Side-chain changes in a minibinder for a phloem protein 2-like target

The binder covers a surface of loops and strands, rich in tryptophan and tyrosine, on the PHLOEM PROTEIN 2-LIKE A9-like protein of asterids. It has 65 residues, arranged as two helices joined by a loop.

Target sequence: MTSNPHFEGNPDLFYCDKNLQKTKIYPGALSIVWGNDGRYWKPIKQTKPSYADGEMPPAELIQVNWLEVTGSVEVKRNRRYSVQFQVSLTQDAFGWGNSPVYFMAKREGCSKSQVIWRKCSLSSMPAGRKIYVPGNLVVDSGNALQLQFGLYEVWTGKWKGGLKIHHVLVEPAAL

Starting binder: MTKEERIEEIQDLLKLMKRFEENGMGPGDYHEDLDEETKEIYKSLDEDMKKFRAELEEELKELQQ

Here is the predicted structure of the unmutated complex.
Amino acid sequence: MTSNPHFEGNPDLFYCDKNLQKTKIYPGALSIVWGNDGRYWKPIKQTKPSYADGEMPPAELIQVNWLEVTGSVEVKRNRRYSVQFQVSLTQDAFGWGNSPVYFMAKREGCSKSQVIWRKCSLSSMPAGRKIYVPGNLVVDSGNALQLQFGLYEVWTGKWKGGLKIHHVLVEPAAL
Amino acid sequence: MTKEERIEEIQDLLKLMKRFEENGMGPGDYHEDLDEETKEIYKSLDEDMKKFRAELEEELKELQQ
């Protein structure tokens, strides 16, 4: 039993296609508030996948009133990147109609005014279907070699659950 | 959950709130391009968090009496 209720990911749990500048960040690489508490999240795998570009079990949210999932990714300078979470809802998912969630991305070292936020409602997602969200989160790397990103619902204090996070996808975006 | 476990959980949540505010990470902070409708949406998020914090602080008082 850990004394730290928050999950700290292993940053090596990703797959990168360097020719396409496309990176999949697996759930075991993410930082997840309450992620080590089995009342709130199912155990999160941190073992390496046995194959390149393999699948890993999703991070599965049982329920929380503070949803915060963050991570980082190496990038090239002076590029634009799309950041998307591949997610799905379980059949017993709940609470997503009470408020939207918010996605964040920024380059390392940017000013606070350059942090990008996108609002997204999950309430209309059909159960079991994997989708990429939010679809409009695009960030420039500028002089940075790292982007930071996150998924948040930390304002309402309302309970929500039944979310699965399969991976975060970071790939080039058109100008 | 024991009383002690709930106290620790509330204290962790309050620390998370403090960190979040100090980092200026909220959607409305420093996003100068926001239109007035978007600013009002983000203002209501700040109001929601104040309510959430107040509820946690009240519960903490009761548990620590």

Every structure and binding effect described here is a computational prediction, not a measurement. Each design alters the baseline, meaning the best binder so far, and all changes are to the binder.

1. Against the starting baseline, T38D with K43L is predicted to give a better binder. Both positions lie in helix 2, and neither holds a steady target contact before or after, so the contacts do not explain the gain. Both changes are carried forward.

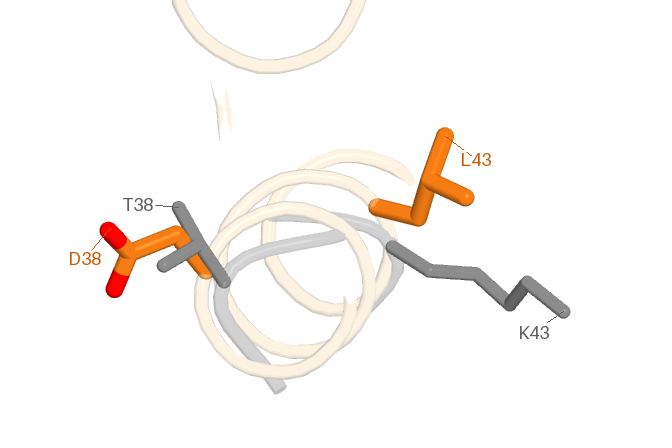
T38D and K43L, with no target residue near enough to draw; close-ups show old side chains in gray, new ones in orange and target residues in blue. Dashes in these pictures mark polar contacts in a single prediction; a bond that most other predictions lack is treated as absent in the text.

2. H31D with L45F has an unfavorable predicted effect on binding. Loop residue 31 only grazes the target in either form. In helix 2, F45 meets target Y102 and W155 as leucine does, but a rigid ring may fit between them less well. The baseline stands.

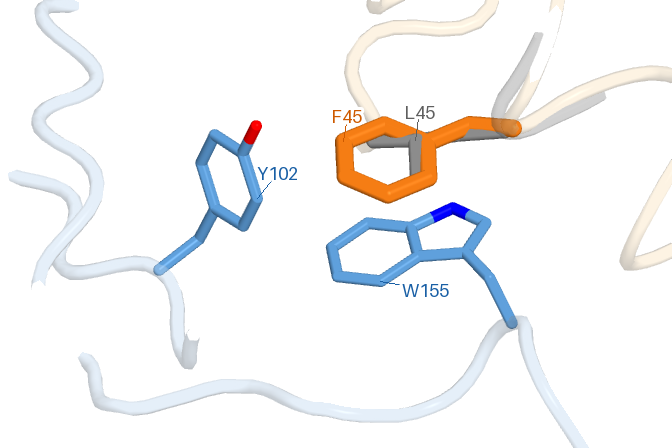
L45F beside target Y102 and W155.

3. As far as predicted binding goes, L16K with Y30L is roughly neutral. In helix 1, K16 keeps leucine's contacts with target V33 and W66 and adds H6, plausibly through its long hydrocarbon stem. Loop residue 30 leaves target K112 and merely brushes W117. Neither change is kept.

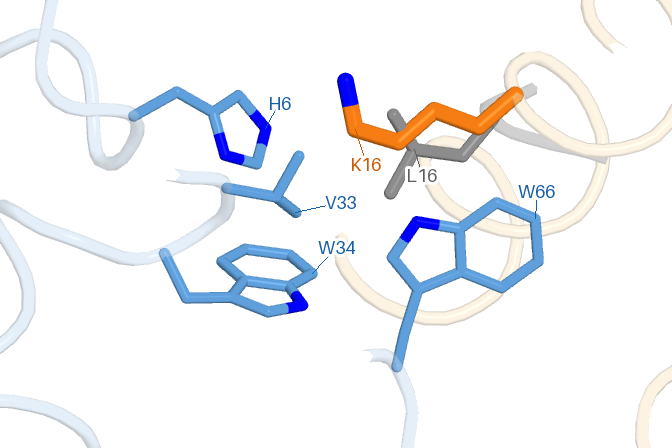
L16K with target H6, V33, W34 and W66.

4. L13M with L16F is predicted to leave a poorer binder than the baseline. M13, in helix 1, still lies against target W34 and W66, while F16 adds W34 to its contacts with V33 and W66. No partner is lost, so the cost may lie in a less comfortable fit.

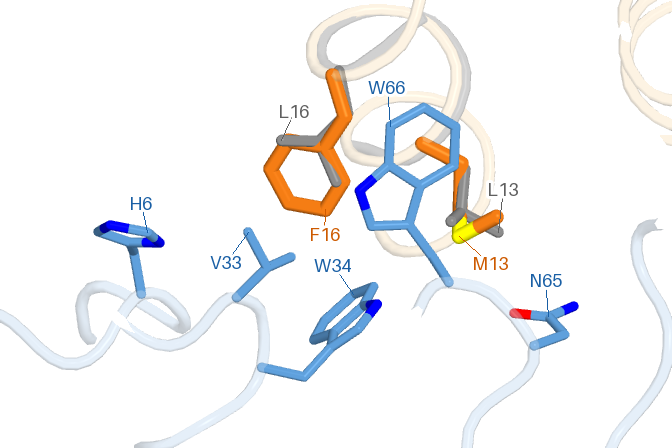
L13M and L16F near target V33, W34 and W66.

5. For E32D with I41W, the predicted effect on binding is about neutral. Loop residue 32 stays clear of the target. In helix 2, isoleucine only skims target Y102 and K119, whereas tryptophan rests on P100 and K119, and binder D38 gains a salt bridge to that lysine. The added contact brings no evident benefit, and the baseline stays.

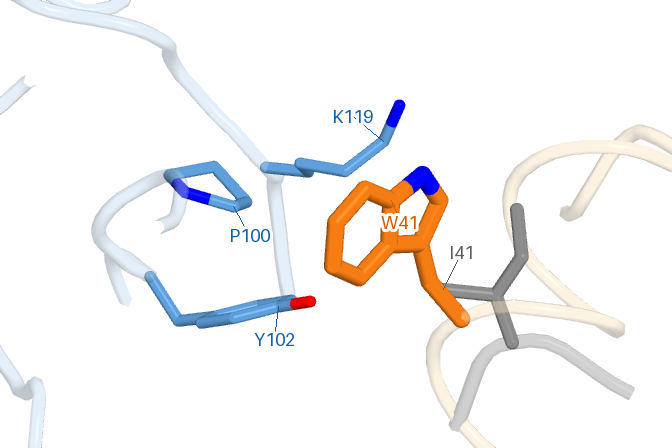
I41W with target P100, Y102 and K119.

6. In terms of predicted binding, F20K with E32P is strongly detrimental. F20, in helix 1, sits among target W66, Y152, V154 and W155, but lysine retains only Y152. Placing a charge in this nonpolar cluster is the likely cause, although proline at 32, still away from the target, could also disturb the loop.

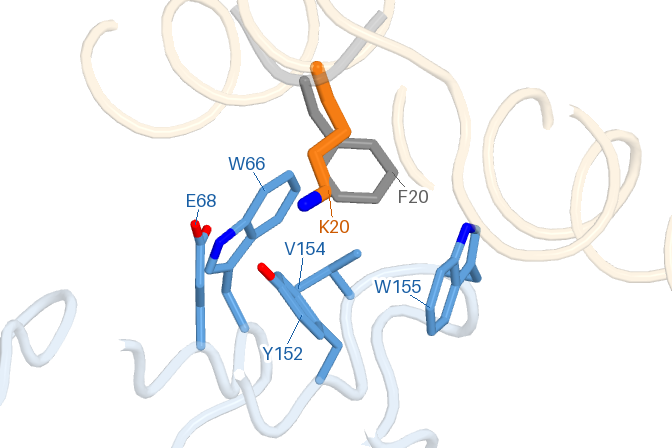
F20K among target W66, Y152, V154 and W155.

7. Against the baseline, R19Y with L45M is predicted to give a much poorer binder. Tyrosine cannot reproduce the salt bridge from R19, in helix 1, to target E68, and finds no steady partner. M45 still meets target Y102 and W155. The lost charge pair is the more visible explanation, though methionine may share the cost.

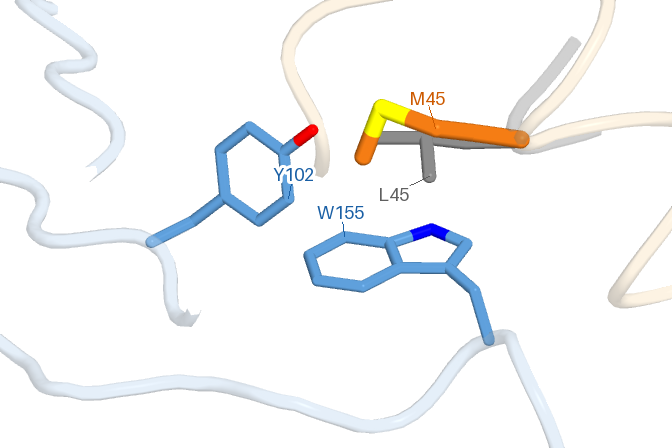
L45M beside target Y102 and W155.

8. The predicted effect of R19K with F20Y is unfavorable for binding. Lysine keeps the positive charge yet loses the bridge to target E68, perhaps for want of arginine's reach. Y20 holds target Y152 and V154 but loses W66 and W155, and binder L16 parts from target V33. Even these conservative changes appear to loosen helix 1.

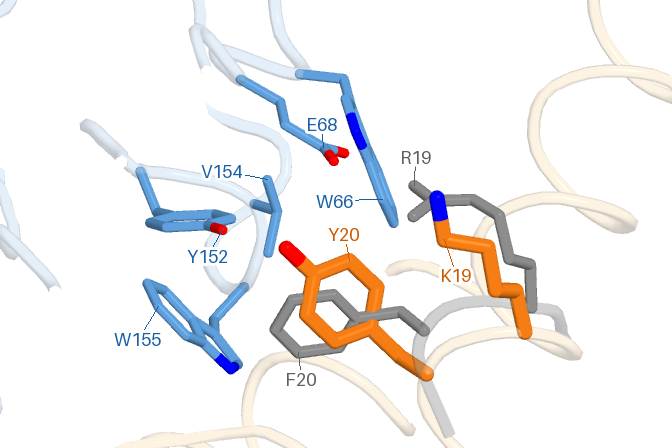
R19K and F20Y with target W66, E68, Y152, V154 and W155.

9. Where binding is concerned, E9A with F20I is predicted to be detrimental. In helix 1, A9 still touches target W34 but cannot make glutamate's hydrogen bond to Y40. I20 keeps only target W66, suggesting that a short, branched side chain cannot span the cluster. Either loss could matter.

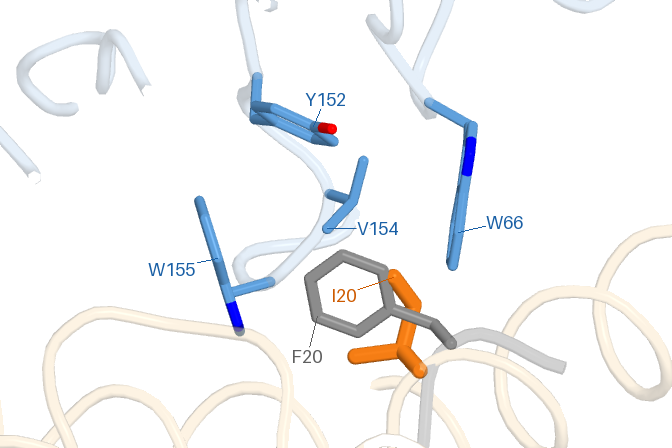
F20I among target W66, Y152, V154 and W155.

10. E8R with L13I is predicted to leave binding much as in the baseline. Position 8, in helix 1, has no steady target partner with either charge. I13 lies against target W34 and W66 just as leucine does, so this site seems to accept either isomer. Neither change is adopted.

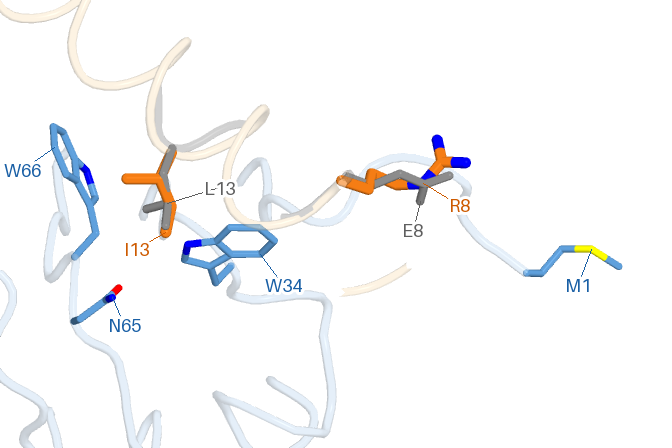
E8R and L13I near target W34, N65 and W66.

11. For L16F with L45F, the predicted effect on binding is strongly unfavorable. F16 adds target H6 to V33 and W66, and F45 keeps target Y102 and W155. The contacts alone do not explain the decline, but each change also appears in an earlier poorer design, suggesting that these sites accommodate a phenyl ring badly.

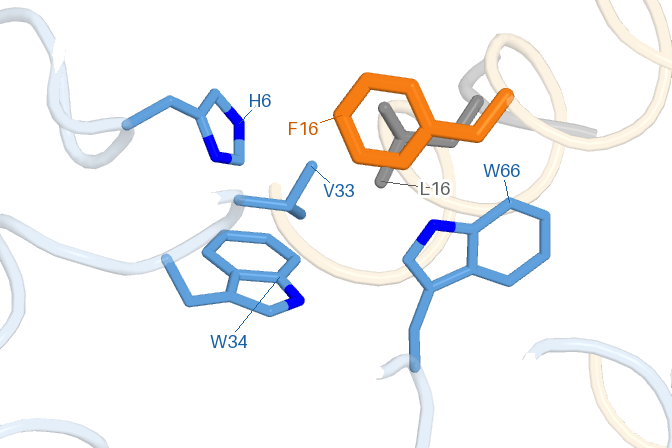
L16F with target H6, V33, W34 and W66.

12. As far as binding the target goes, D12F with M49F is predicted to be beneficial. In helix 1, aspartate touches only target W34, whereas phenylalanine covers P5, V33 and W34, a nonpolar patch that should suit a ring better than a charge. In helix 2, F49 preserves methionine's contacts with target W66, V154 and W155, including the backbone hydrogen bond to W155. Binder E9 also gains a salt bridge to target R39, and binder D48 reaches target T156. Both changes enter the baseline.

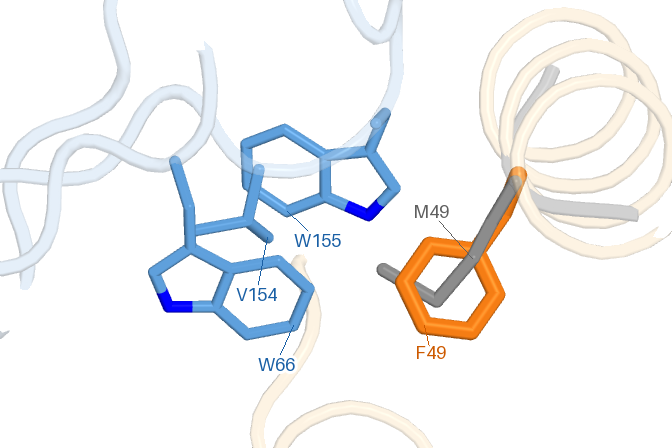
M49F against target W66, V154 and W155.

13. Against this baseline, L16K with D48S is predicted to give a poorer binder. K16 keeps target W66, leaves V33 and forms a salt bridge with E68, while binder R19 loses its own bridge to that residue. In helix 2, S48 only grazes target W155 and T156, where aspartate sits closely. Since L16K is tolerated in design 3, where no such exchange appears, competition for E68 is a plausible cause.

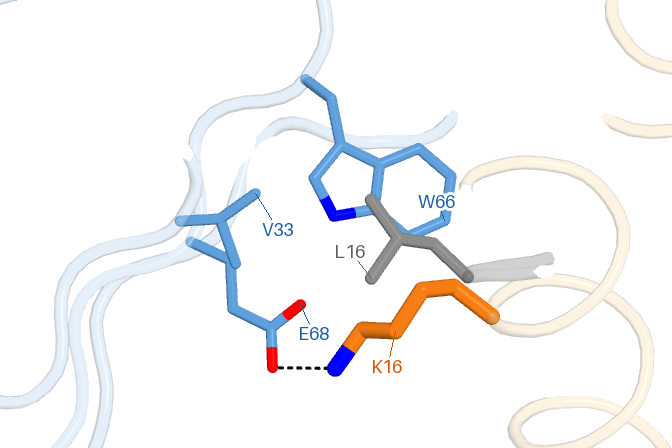
L16K with target V33, W66 and E68.

14. D48S with F52W has a roughly neutral predicted effect on binding. Serine trades aspartate's packing for a hydrogen bond to the backbone of target W155. In helix 2, W52 keeps phenylalanine's contacts with target N65, V154, T156 and G157 and adds W66. There seems to be room for a larger ring, but the baseline stands.

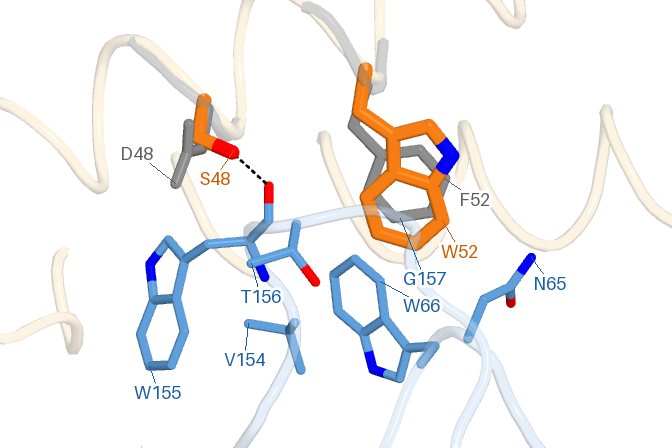
D48S and F52W with target N65, W66 and V154 to G157.

15. In terms of predicted binding, F49M with F52W is about neutral. M49 has the same partners and backbone hydrogen bond as F49, and W52 again adds target W66. This hints that D12F supplies much of the gain in design 12, although W52 could be masking a loss. Neither change is kept.

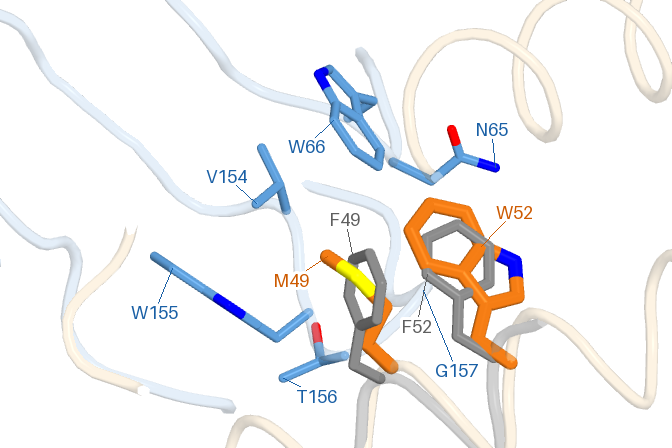
F49M and F52W with target N65, W66 and V154 to G157.

16. P27I with D29Y is predicted to leave the binder about level with the baseline. In the loop, proline lies on target Y102, W117 and W155, while isoleucine keeps only W155. Y29 settles against target K112 and S113, where aspartate scarcely reaches K112. Loss and gain may cancel, and the baseline stays.

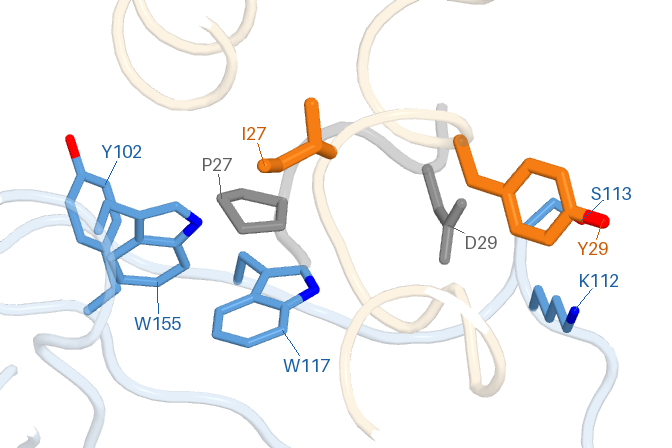
P27I and D29Y with target Y102, K112, S113, W117 and W155.

17. The predicted effect of F12L with F52L is strongly unfavorable for binding. L12 keeps target W34 but exchanges P5 and V33 for H6, and L52 retains only target G157. The bridge from binder E9 to target R39 and the backbone hydrogen bond from binder F49 to target W155 also disappear. Smaller side chains apparently loosen both helices.

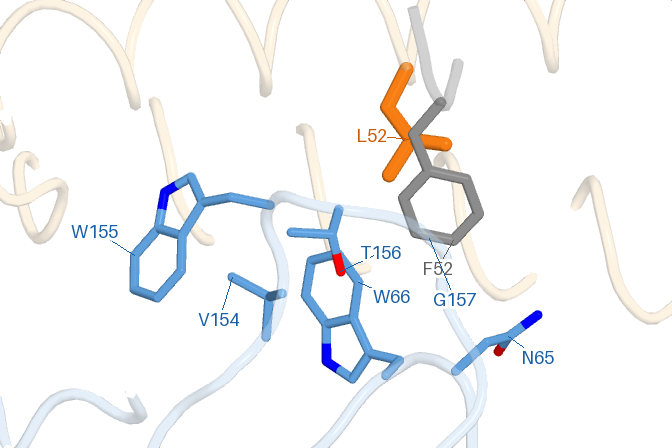
F52L with target N65, W66 and V154 to G157.

18. As far as predicted binding goes, L16H with F52Y is roughly neutral. H16 occupies leucine's place against target V33 and W66, perhaps because its ring is smaller than phenylalanine's. Y52 keeps target T156 and G157, loses V154 and hydrogen-bonds to N65, so a hydroxyl seems acceptable here. Neither change is adopted.

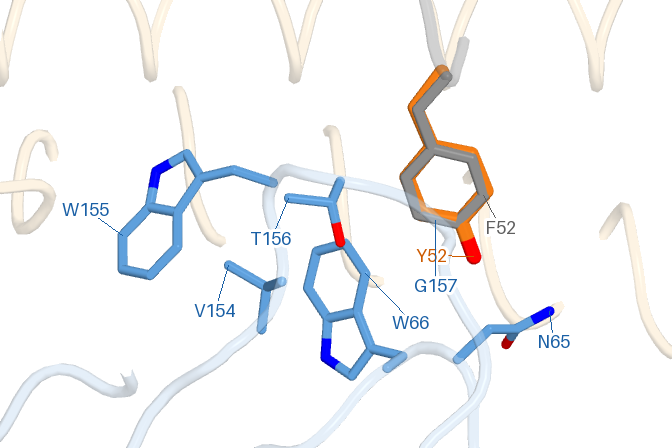
F52Y with target N65, W66 and V154 to G157.

19. Against the baseline, F20V with F52L is predicted to give a much poorer binder. V20 keeps target Y152, V154 and W155 but loses W66, while L52 abandons all of phenylalanine's partners and touches only W66. Both changes replace a broad ring with a smaller side chain, probably leaving this surface poorly covered.

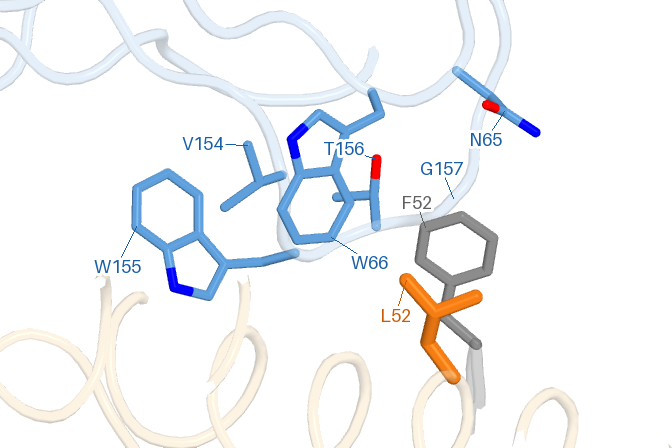
F52L near target N65, W66 and V154 to G157.

The best binder overall is design 12, which carries D12F, T38D, K43L and M49F. It is predicted to bind far better than the starting design, and its interface is modelled with confidence.

Final binder: MTKEERIEEIQFLLKLMKRFEENGMGPGDYHEDLDEEDKEIYLSLDEDFKKFRAELEEELKELQQ

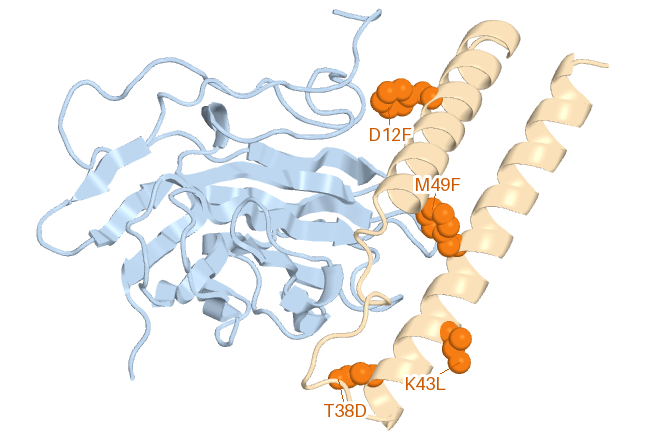
The final complex, with the target in pale blue, the binder in pale orange and side chains that differ from the start as orange spheres.

Because every design pairs two changes, preferences at single positions are inferences. The predictions favor a binder that covers the target's exposed tryptophans with well-fitted nonpolar side chains. That means phenylalanine at binder position 12, over target P5, V33 and W34; phenylalanine at 20, among target W66, Y152, V154 and W155; and an aromatic ring at 52, beside target N65, T156 and G157. Position 49 takes phenylalanine or methionine, with its backbone bonded to target W155. Leucine suits binder positions 13, 16 and 45, with isoleucine tolerated at 13 and histidine at 16.

Around this core, the predictions favor keeping binder R19 paired with target E68, and binder E9 with target R39 and Y40. They also favor D38 and L43 together, for reasons the contacts do not reveal, while the loop tolerates some variation. The changes they argue against are any tested replacement of F20, leucine at 12 and 52, phenylalanine at 16 and 45, and anything that separates R19 from its partner.